Side-chain edits to a nanobody against a Spo0A C-terminal domain protein

A surface that mixes exposed leucines with charged and polar groups sets a binder two tasks: covering the greasy side chains closely, and leaving the polar ones with either a partner or access to water. That was the problem at this largely helical site on a sporulation initiation factor Spo0A C-terminal domain-containing protein from Eubacteriales. All structures and binding outcomes here were computed predictions, and none was measured.

Target sequence: MMTNKIYGLLSSLGITANYAGFFYVADAVSMAFSDTGNLLLVTKRLYPQIAKRYNTSAKNVERNIRTIINVAWENNPQLLVDLAQNPLPCKPTPSEFIAILTISLLHSESA

Starting nanobody: QVQLQESGGGLVQAGGSLRLSCAASAALFRGNSMGWYRQAPGKERAAAAAAYADGGTDAADSVKGRFTISRDNAKNTVYLQMNSLKPEDTAVYYCAALSVSGPPRMYWGQGTQVTVSS

The two are predicted to dock like this:
Amino acid sequence: MMTNKIYGLLSSLGITANYAGFFYVADAVSMAFSDTGNLLLVTKRLYPQIAKRYNTSAKNVERNIRTIINVAWENNPQLLVDLAQNPLPCKPTPSEFIAILTISLLHSESA
Amino acid sequence: QVQLQESGGGLVQAGGSLRLSCAASAALFRGNSMGWYRQAPGKERAAAAAAYADGGTDAADSVKGRFTISRDNAKNTVYLQMNSLKPEDTAVYYCAALSVSGPPRMYWGQGTQVTVSS
């Protein structure tokens, strides 16, 4: 089940369900896995839908995802580098983070 | 080898127009969504516009109504028409493609500088 794979990946980055961003990232990755075009402009294709689902604003969705990225970068930056299969000279942006997770899961499904 | 090549950047006065072009290899262009991104000095790279594989397009709110993305399938080229340019549009503009054939991957061009003077 794709949801369980997403949760496992977040857990390996040190992110737990006590963060609101846990659920926002999981939803974002799930939507992008289904339609990778969603990765090109997340503020139009992802955040509004997530904000509606959780009765919040797109700005709040982005803020909570940035918190998640900070936690992941502090806890296990090497795992993010490995998942990206590219050097990460600095903390990824929210769209880059969602893309790293989505593309990593797409690669594991084709293996 | 070069898979995405931007052109058309330069210096333009505020209120002016500029058209960026991105020539892509046929393999990278065919069936894939394409986008234009920009990175202003001291800022994160951000999406400006997207042309999806299904034919739809989107533009970021900051450029909506001023920037238009389009595709020319015969030339494997994506364009960004930029009108009513403002000094805050000054940035390096990158073409990008999201390939889903083979291992999925985001491909980036080298970037083209756009400078909007007041």

Residues are numbered sequentially along each chain, without an antibody numbering scheme. In the starting model, the binder's Ser33, Tyr37, Ala50, Tyr52 and Met106 surrounded the target's Leu40. Binder Glu44 and Asp61 formed salt bridges with target Arg66 and Lys44, respectively, while the CDR3 loop reached target Thr36, Leu39, Leu106 and His107. Each trial edited the nanobody and was compared with the parent sequence, meaning the best design up to that point.

Trial 1 made the edit Y52E in CDR2, and predicted binding was reduced. Tyr52 had rested against the target's Gly37, Leu40 and Arg45. Glutamate might in principle pair with that arginine, but it lacks the broad ring that covered the neighbouring surface. The variant could not be placed reliably on the target, so its contacts were unknown, and the parent sequence was kept.

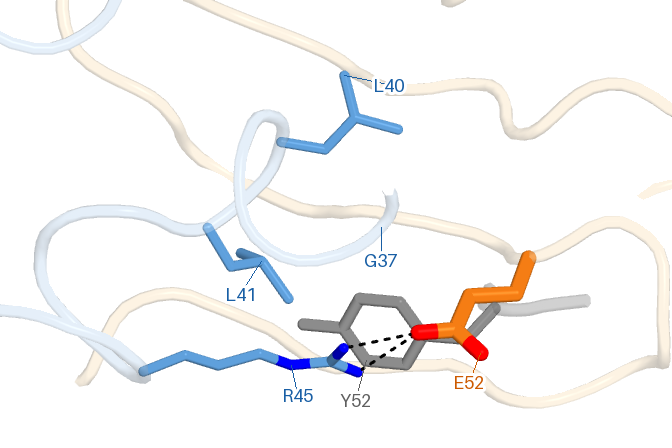
The Y52E edit near target Gly37, Leu40, Leu41 and Arg45, with the old side chain in gray, the new one in orange and target residues in blue. In every panel, a dashed line is a polar contact in that particular model; the text counts only contacts that most of the models share.

In trial 2, P103D in CDR3 made the modelled interaction much stronger. Pro103 had only grazed target His107, and Asp103 was similarly peripheral, brushing His107 and Gln85. The clearer changes lay nearby: binder Arg105 now lay against Gln85 and hydrogen-bonded to its backbone, and binder Leu98 gained contact with target Leu40 as Met106 lost it. The edit may therefore have worked by resettling the loop. P103D was carried forward.

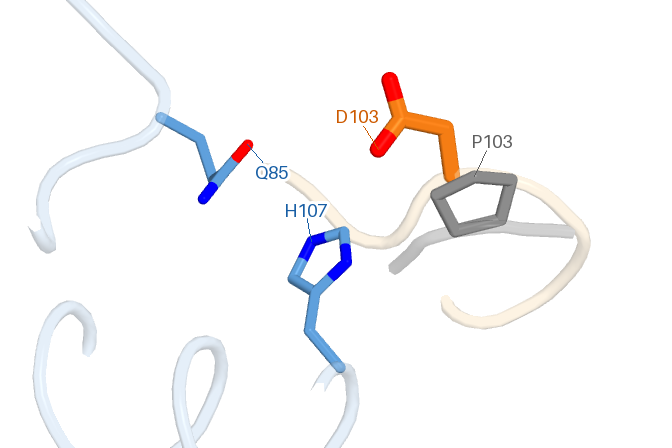
The P103D edit beside target Gln85 and His107.

Trial 3 tested L98H, also in CDR3, which came out far behind in the prediction. His98 touched the same target residues as Leu98, namely Thr36, Leu39 and Leu40, and binder Tyr52 gained contact with Leu40. Contacts alone thus did not explain the loss. A polar imidazole was probably a poor substitute for an aliphatic side chain against this mostly nonpolar patch. Leu98 was retained.

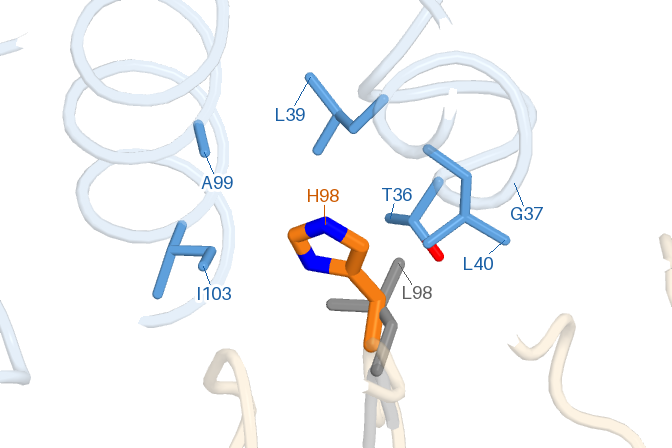
The L98H edit among target Thr36, Leu39, Leu40 and Ile103.

With D103S in trial 4, the nanobody was predicted to bind much more weakly. Ser103 still skimmed target His107 but no longer reached Gln85. Binder Met106 lost a backbone hydrogen bond to target Asn86 and returned to Leu40, while Leu98 left it, partly undoing the earlier rearrangement. Serine also lacks proline's ring, so the gain in trial 2 seemed to depend on aspartate itself and not simply on removing proline. Asp103 stayed.

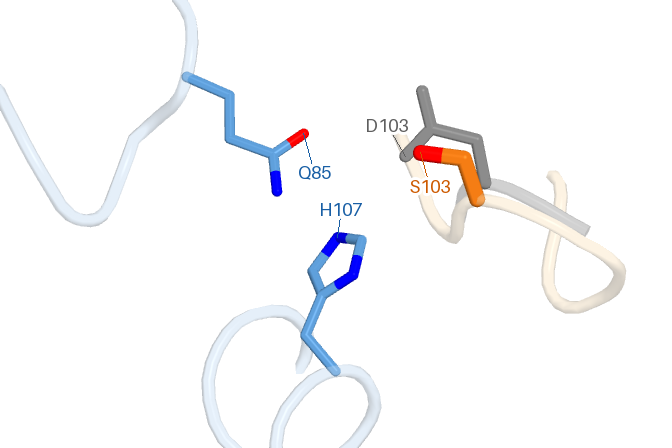
The D103S edit beside target Gln85 and His107.

The CDR3 edit in trial 5, R105Y, weakened the modelled interaction. Like Arg105, Tyr105 lay against target Gln85 and hydrogen-bonded to its backbone, and binder Asp103 even moved closer to target His107. These contacts gave no clear reason for the decline, although arginine's charge or flexibility may have mattered. The edit was dropped.

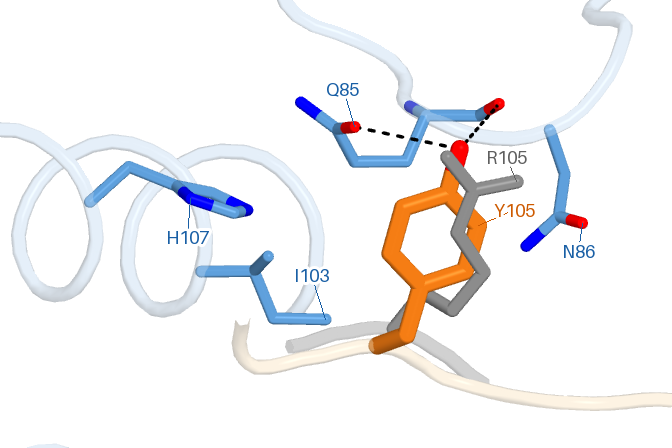
The R105Y edit near target Gln85, Asn86, Ile103 and His107.

Trial 6 introduced V100R in CDR3, and predicted binding was improved. Val100 had contacted only target Thr36. Arg100 kept that contact, extended to Leu106 and formed a hydrogen bond with the backbone of Phe33, while binder Leu98 shifted from target Leu40 to Ile103. Arginine plausibly suited this spot because its long stem can lie along nonpolar surface while its tip donates a hydrogen bond to a carbonyl. V100R joined P103D in the parent sequence.

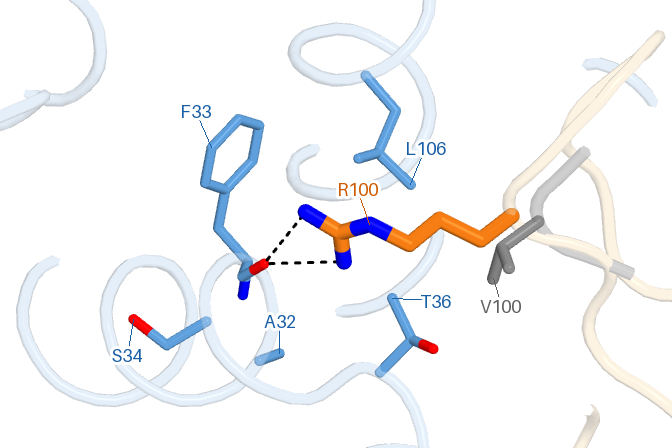
The V100R edit near target Phe33, Thr36 and Leu106.

In trial 7, L98R greatly reduced predicted binding. Arg98 remained against target Thr36 and Leu39 but lost the leucine's contact with Ile103. Binder Arg100 also lost its hold on Phe33, Thr36 and Leu106, and new contacts from binder Tyr52, Pro104 and Met106 did not compensate. Taken with the histidine result, this suggested that position 98 needed a nonpolar side chain. The parent sequence stood.

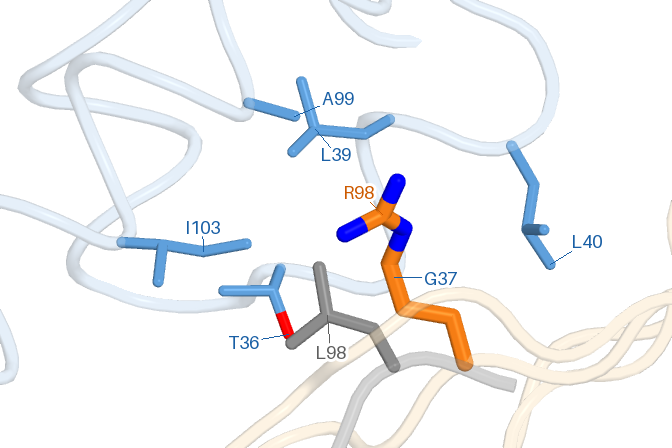
The L98R edit among target Thr36, Leu39, Leu40 and Ile103.

Trial 8 placed S33Q in CDR1, and the variant fell far behind in the prediction. Ser33 had touched target Leu40, and the longer Gln33 reached Gly37 as well. Binder Tyr52 and Arg105 gained contacts, but Tyr37 lost its packing with target Leu40, Asp58 with Lys44, and Leu98 with Ile103. The added bulk may have pushed the surrounding interface out of register. Ser33 was kept.

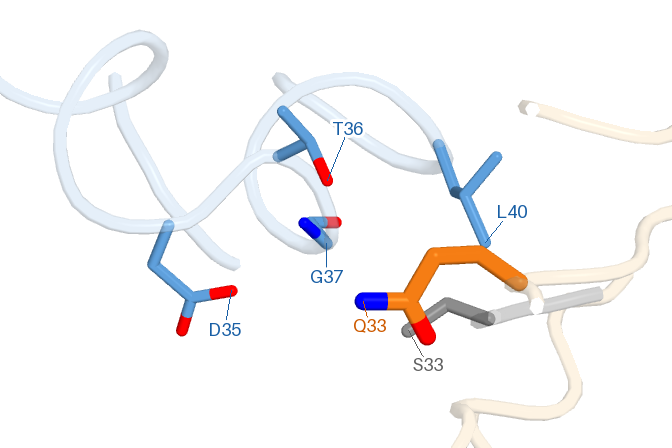
The S33Q edit near target Asp35, Thr36, Gly37 and Leu40.

A50M, the CDR2 edit in trial 9, left the modelled interaction much weaker. In the parent sequence, the methyl group of Ala50 sat against target Leu41. Methionine is chemically compatible with leucine but needs considerably more room, which this position probably lacked. No dependable binding arrangement emerged to confirm that explanation, and the edit was discarded.

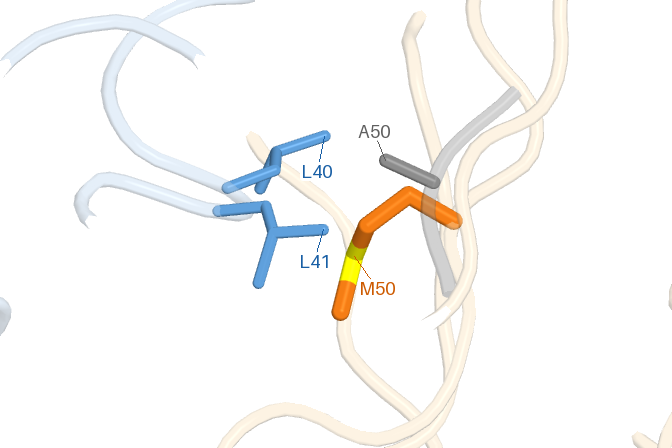
The A50M edit beside target Leu40 and Leu41.

Trial 10 tested Y52K, which was predicted to bind far more weakly. Lys52 formed a salt bridge with target Asp35, but it gave up the tyrosine's packing with Gly37 and Arg45 and brought a positive charge close to that arginine. Binder Ser33 lost contact with target Leu40, although Tyr37 and Asp58 made new interactions. Since both charges had now fared poorly here, loss of the ring's fit was a likely common cause. Tyr52 remained.

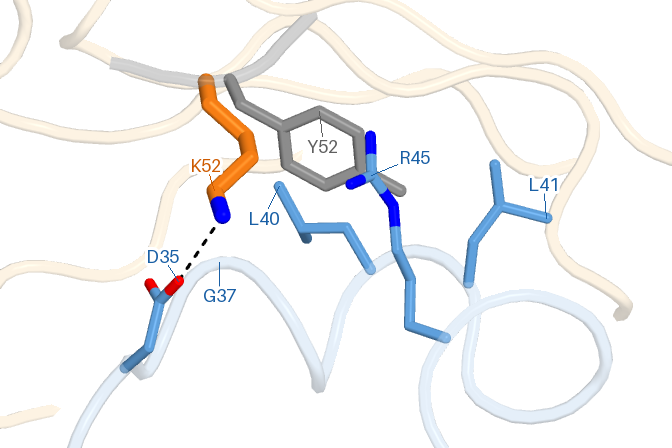
The Y52K edit near target Asp35, Gly37, Leu40 and Arg45.

In trial 11, P104L in CDR3 sharply lowered predicted binding. Pro104 had nestled against target Leu106 and His107, with its backbone hydrogen-bonded to His107. Leucine preserves nonpolar character but releases the backbone restraint that may have held the loop in this shape. The modelled placement was too uncertain to show new contacts, and Pro104 was retained.

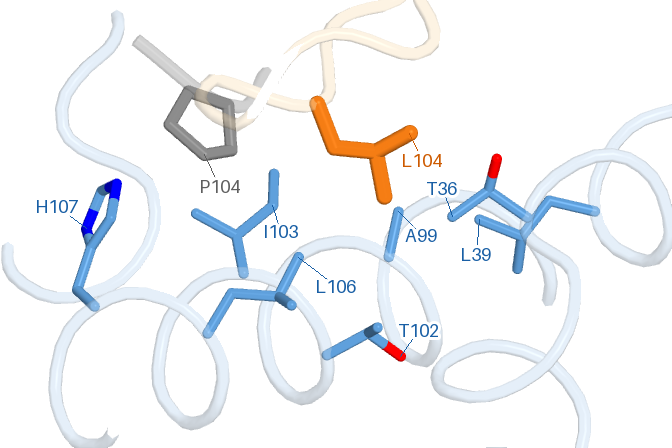
The P104L edit near target Leu39, Ile103, Leu106 and His107.

Trial 12 made the CDR3 edit S99V, which came out ahead in the prediction. Neither Ser99 nor Val99 touched the target consistently, but the adjacent Leu98 moved from target Ile103 back to Leu40. Valine's branched side chain favors an extended backbone and may have steadied the loop, though the contacts did not establish this. S99V was added to the parent sequence.

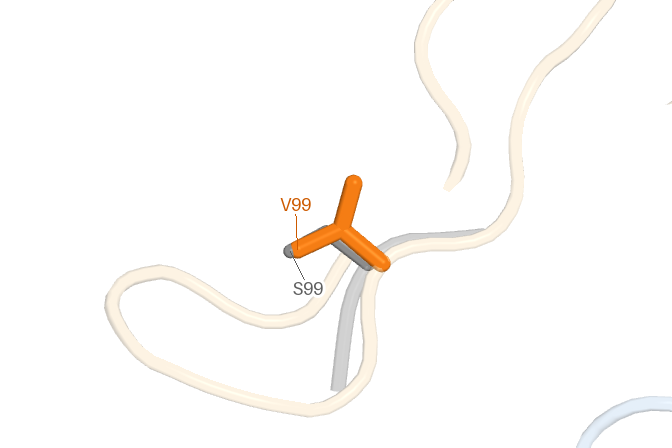
The S99V edit, with no target residue close enough to be drawn.

With R30S in trial 13, predicted binding was essentially unchanged. Neither arginine nor serine at this CDR1 position made a lasting contact with the target, consistent with the loss of length and charge having little effect. The edit was not adopted.

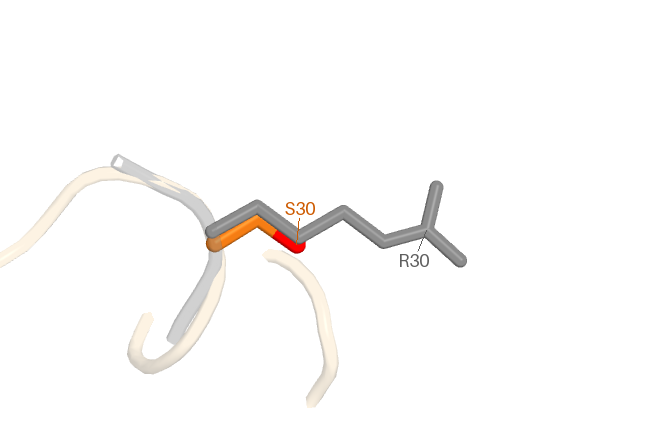
The R30S edit, with no target residue close enough to be drawn.

Trial 14 tried R105H, and the modelled interaction got weaker. Arg105 had been hydrogen-bonding to target Asn86 as well as to the backbone of Gln85. His105 stayed against Gln85 but made neither bond, probably because of its shorter reach. With tyrosine also behind, arginine's combination of length, flexibility and charge appeared to suit this polar loop better than a ring did. Arg105 stayed.

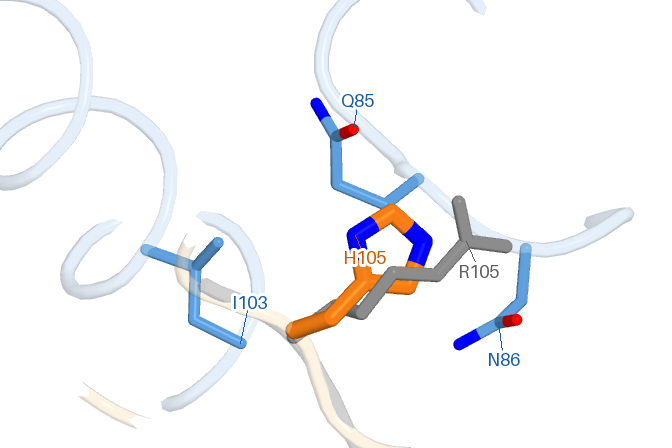
The R105H edit near target Gln85, Asn86 and Ile103.

In trial 15, A59V in CDR2 finished about level with the parent sequence in the prediction. Both Ala59 and Val59 lay at the fringe of target Leu41 and Lys44, so the extra nonpolar bulk made no substantial new contact. Ala59 was kept.

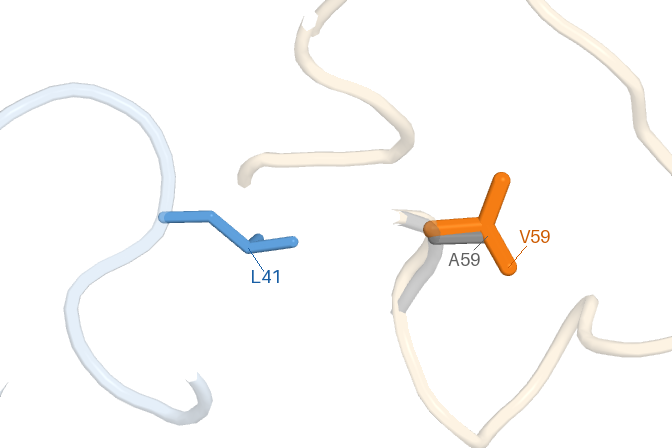
The A59V edit beside target Leu41.

Trial 16 introduced Y52W, and predicted binding was greatly reduced. Tyr52 had covered target Gly37 and Arg45 and hydrogen-bonded to the arginine. Trp52 lay against Leu41 and Arg45, without the Gly37 contact or that bond. Binder Ser33, Ala50 and Leu98 all lost contact with target Leu40, despite gains that included a salt bridge from binder Asp54 to Arg45. Aromatic character alone was evidently insufficient, and tyrosine's size and hydroxyl probably both mattered. The edit was rejected.

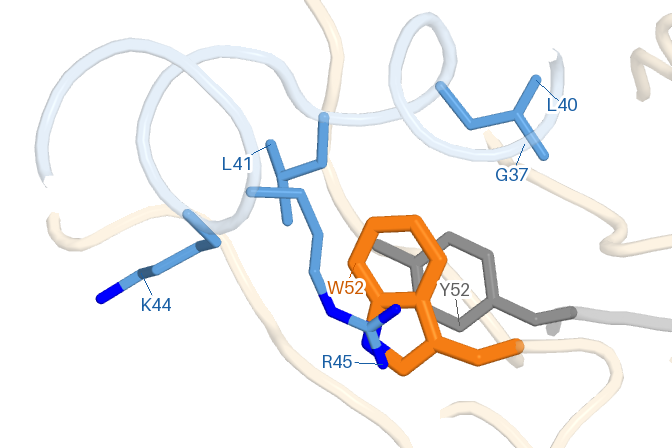
The Y52W edit near target Gly37, Leu40, Leu41 and Arg45.

The best design overall carried S99V/V100R/P103D, all in CDR3. It was predicted to bind much more tightly than the starting nanobody, and its interface was modelled with confidence.

Final nanobody: QVQLQESGGGLVQAGGSLRLSCAASAALFRGNSMGWYRQAPGKERAAAAAAYADGGTDAADSVKGRFTISRDNAKNTVYLQMNSLKPEDTAVYYCAALVRSGDPRMYWGQGTQVTVSS

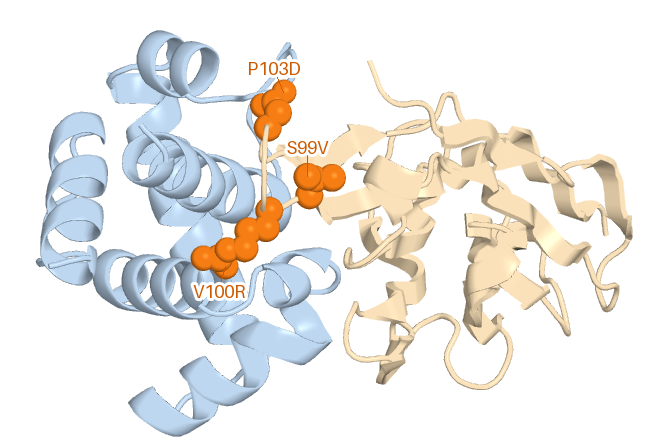
The whole final complex, with the target in pale blue, the binder in pale orange and the side chains changed by S99V/V100R/P103D as orange spheres.

For this target, the predictions favored a close fit around its Leu40 and Leu41, with small side chains at binder positions 33 and 50 and nonpolar Leu98 covering target Thr36, Leu39 and Leu40. They preferred tyrosine at binder position 52, against target Gly37 and Arg45. Binder Tyr37 and Ala47 also contacted the leucine pair, and Glu44, Asp58 and Asp61 paired with target Arg66, Arg45 and Lys44, respectively, but these positions were never varied.

In CDR3, the predictions favored arginines at 100 and 105, where they could hydrogen-bond to the target's Phe33 backbone and its Gln85–Asn86 loop, and Pro104 against target Leu106 and His107. Val99 and Asp103 were preferred despite little direct contact, possibly for their influence on loop shape, while the edits at 30 and 59 made little difference. The changes to avoid, on this computed evidence, were added bulk at 33 or 50, polar or charged groups at 98, charge or a larger ring at 52, serine at 103, leucine at 104, and aromatic rings at 105.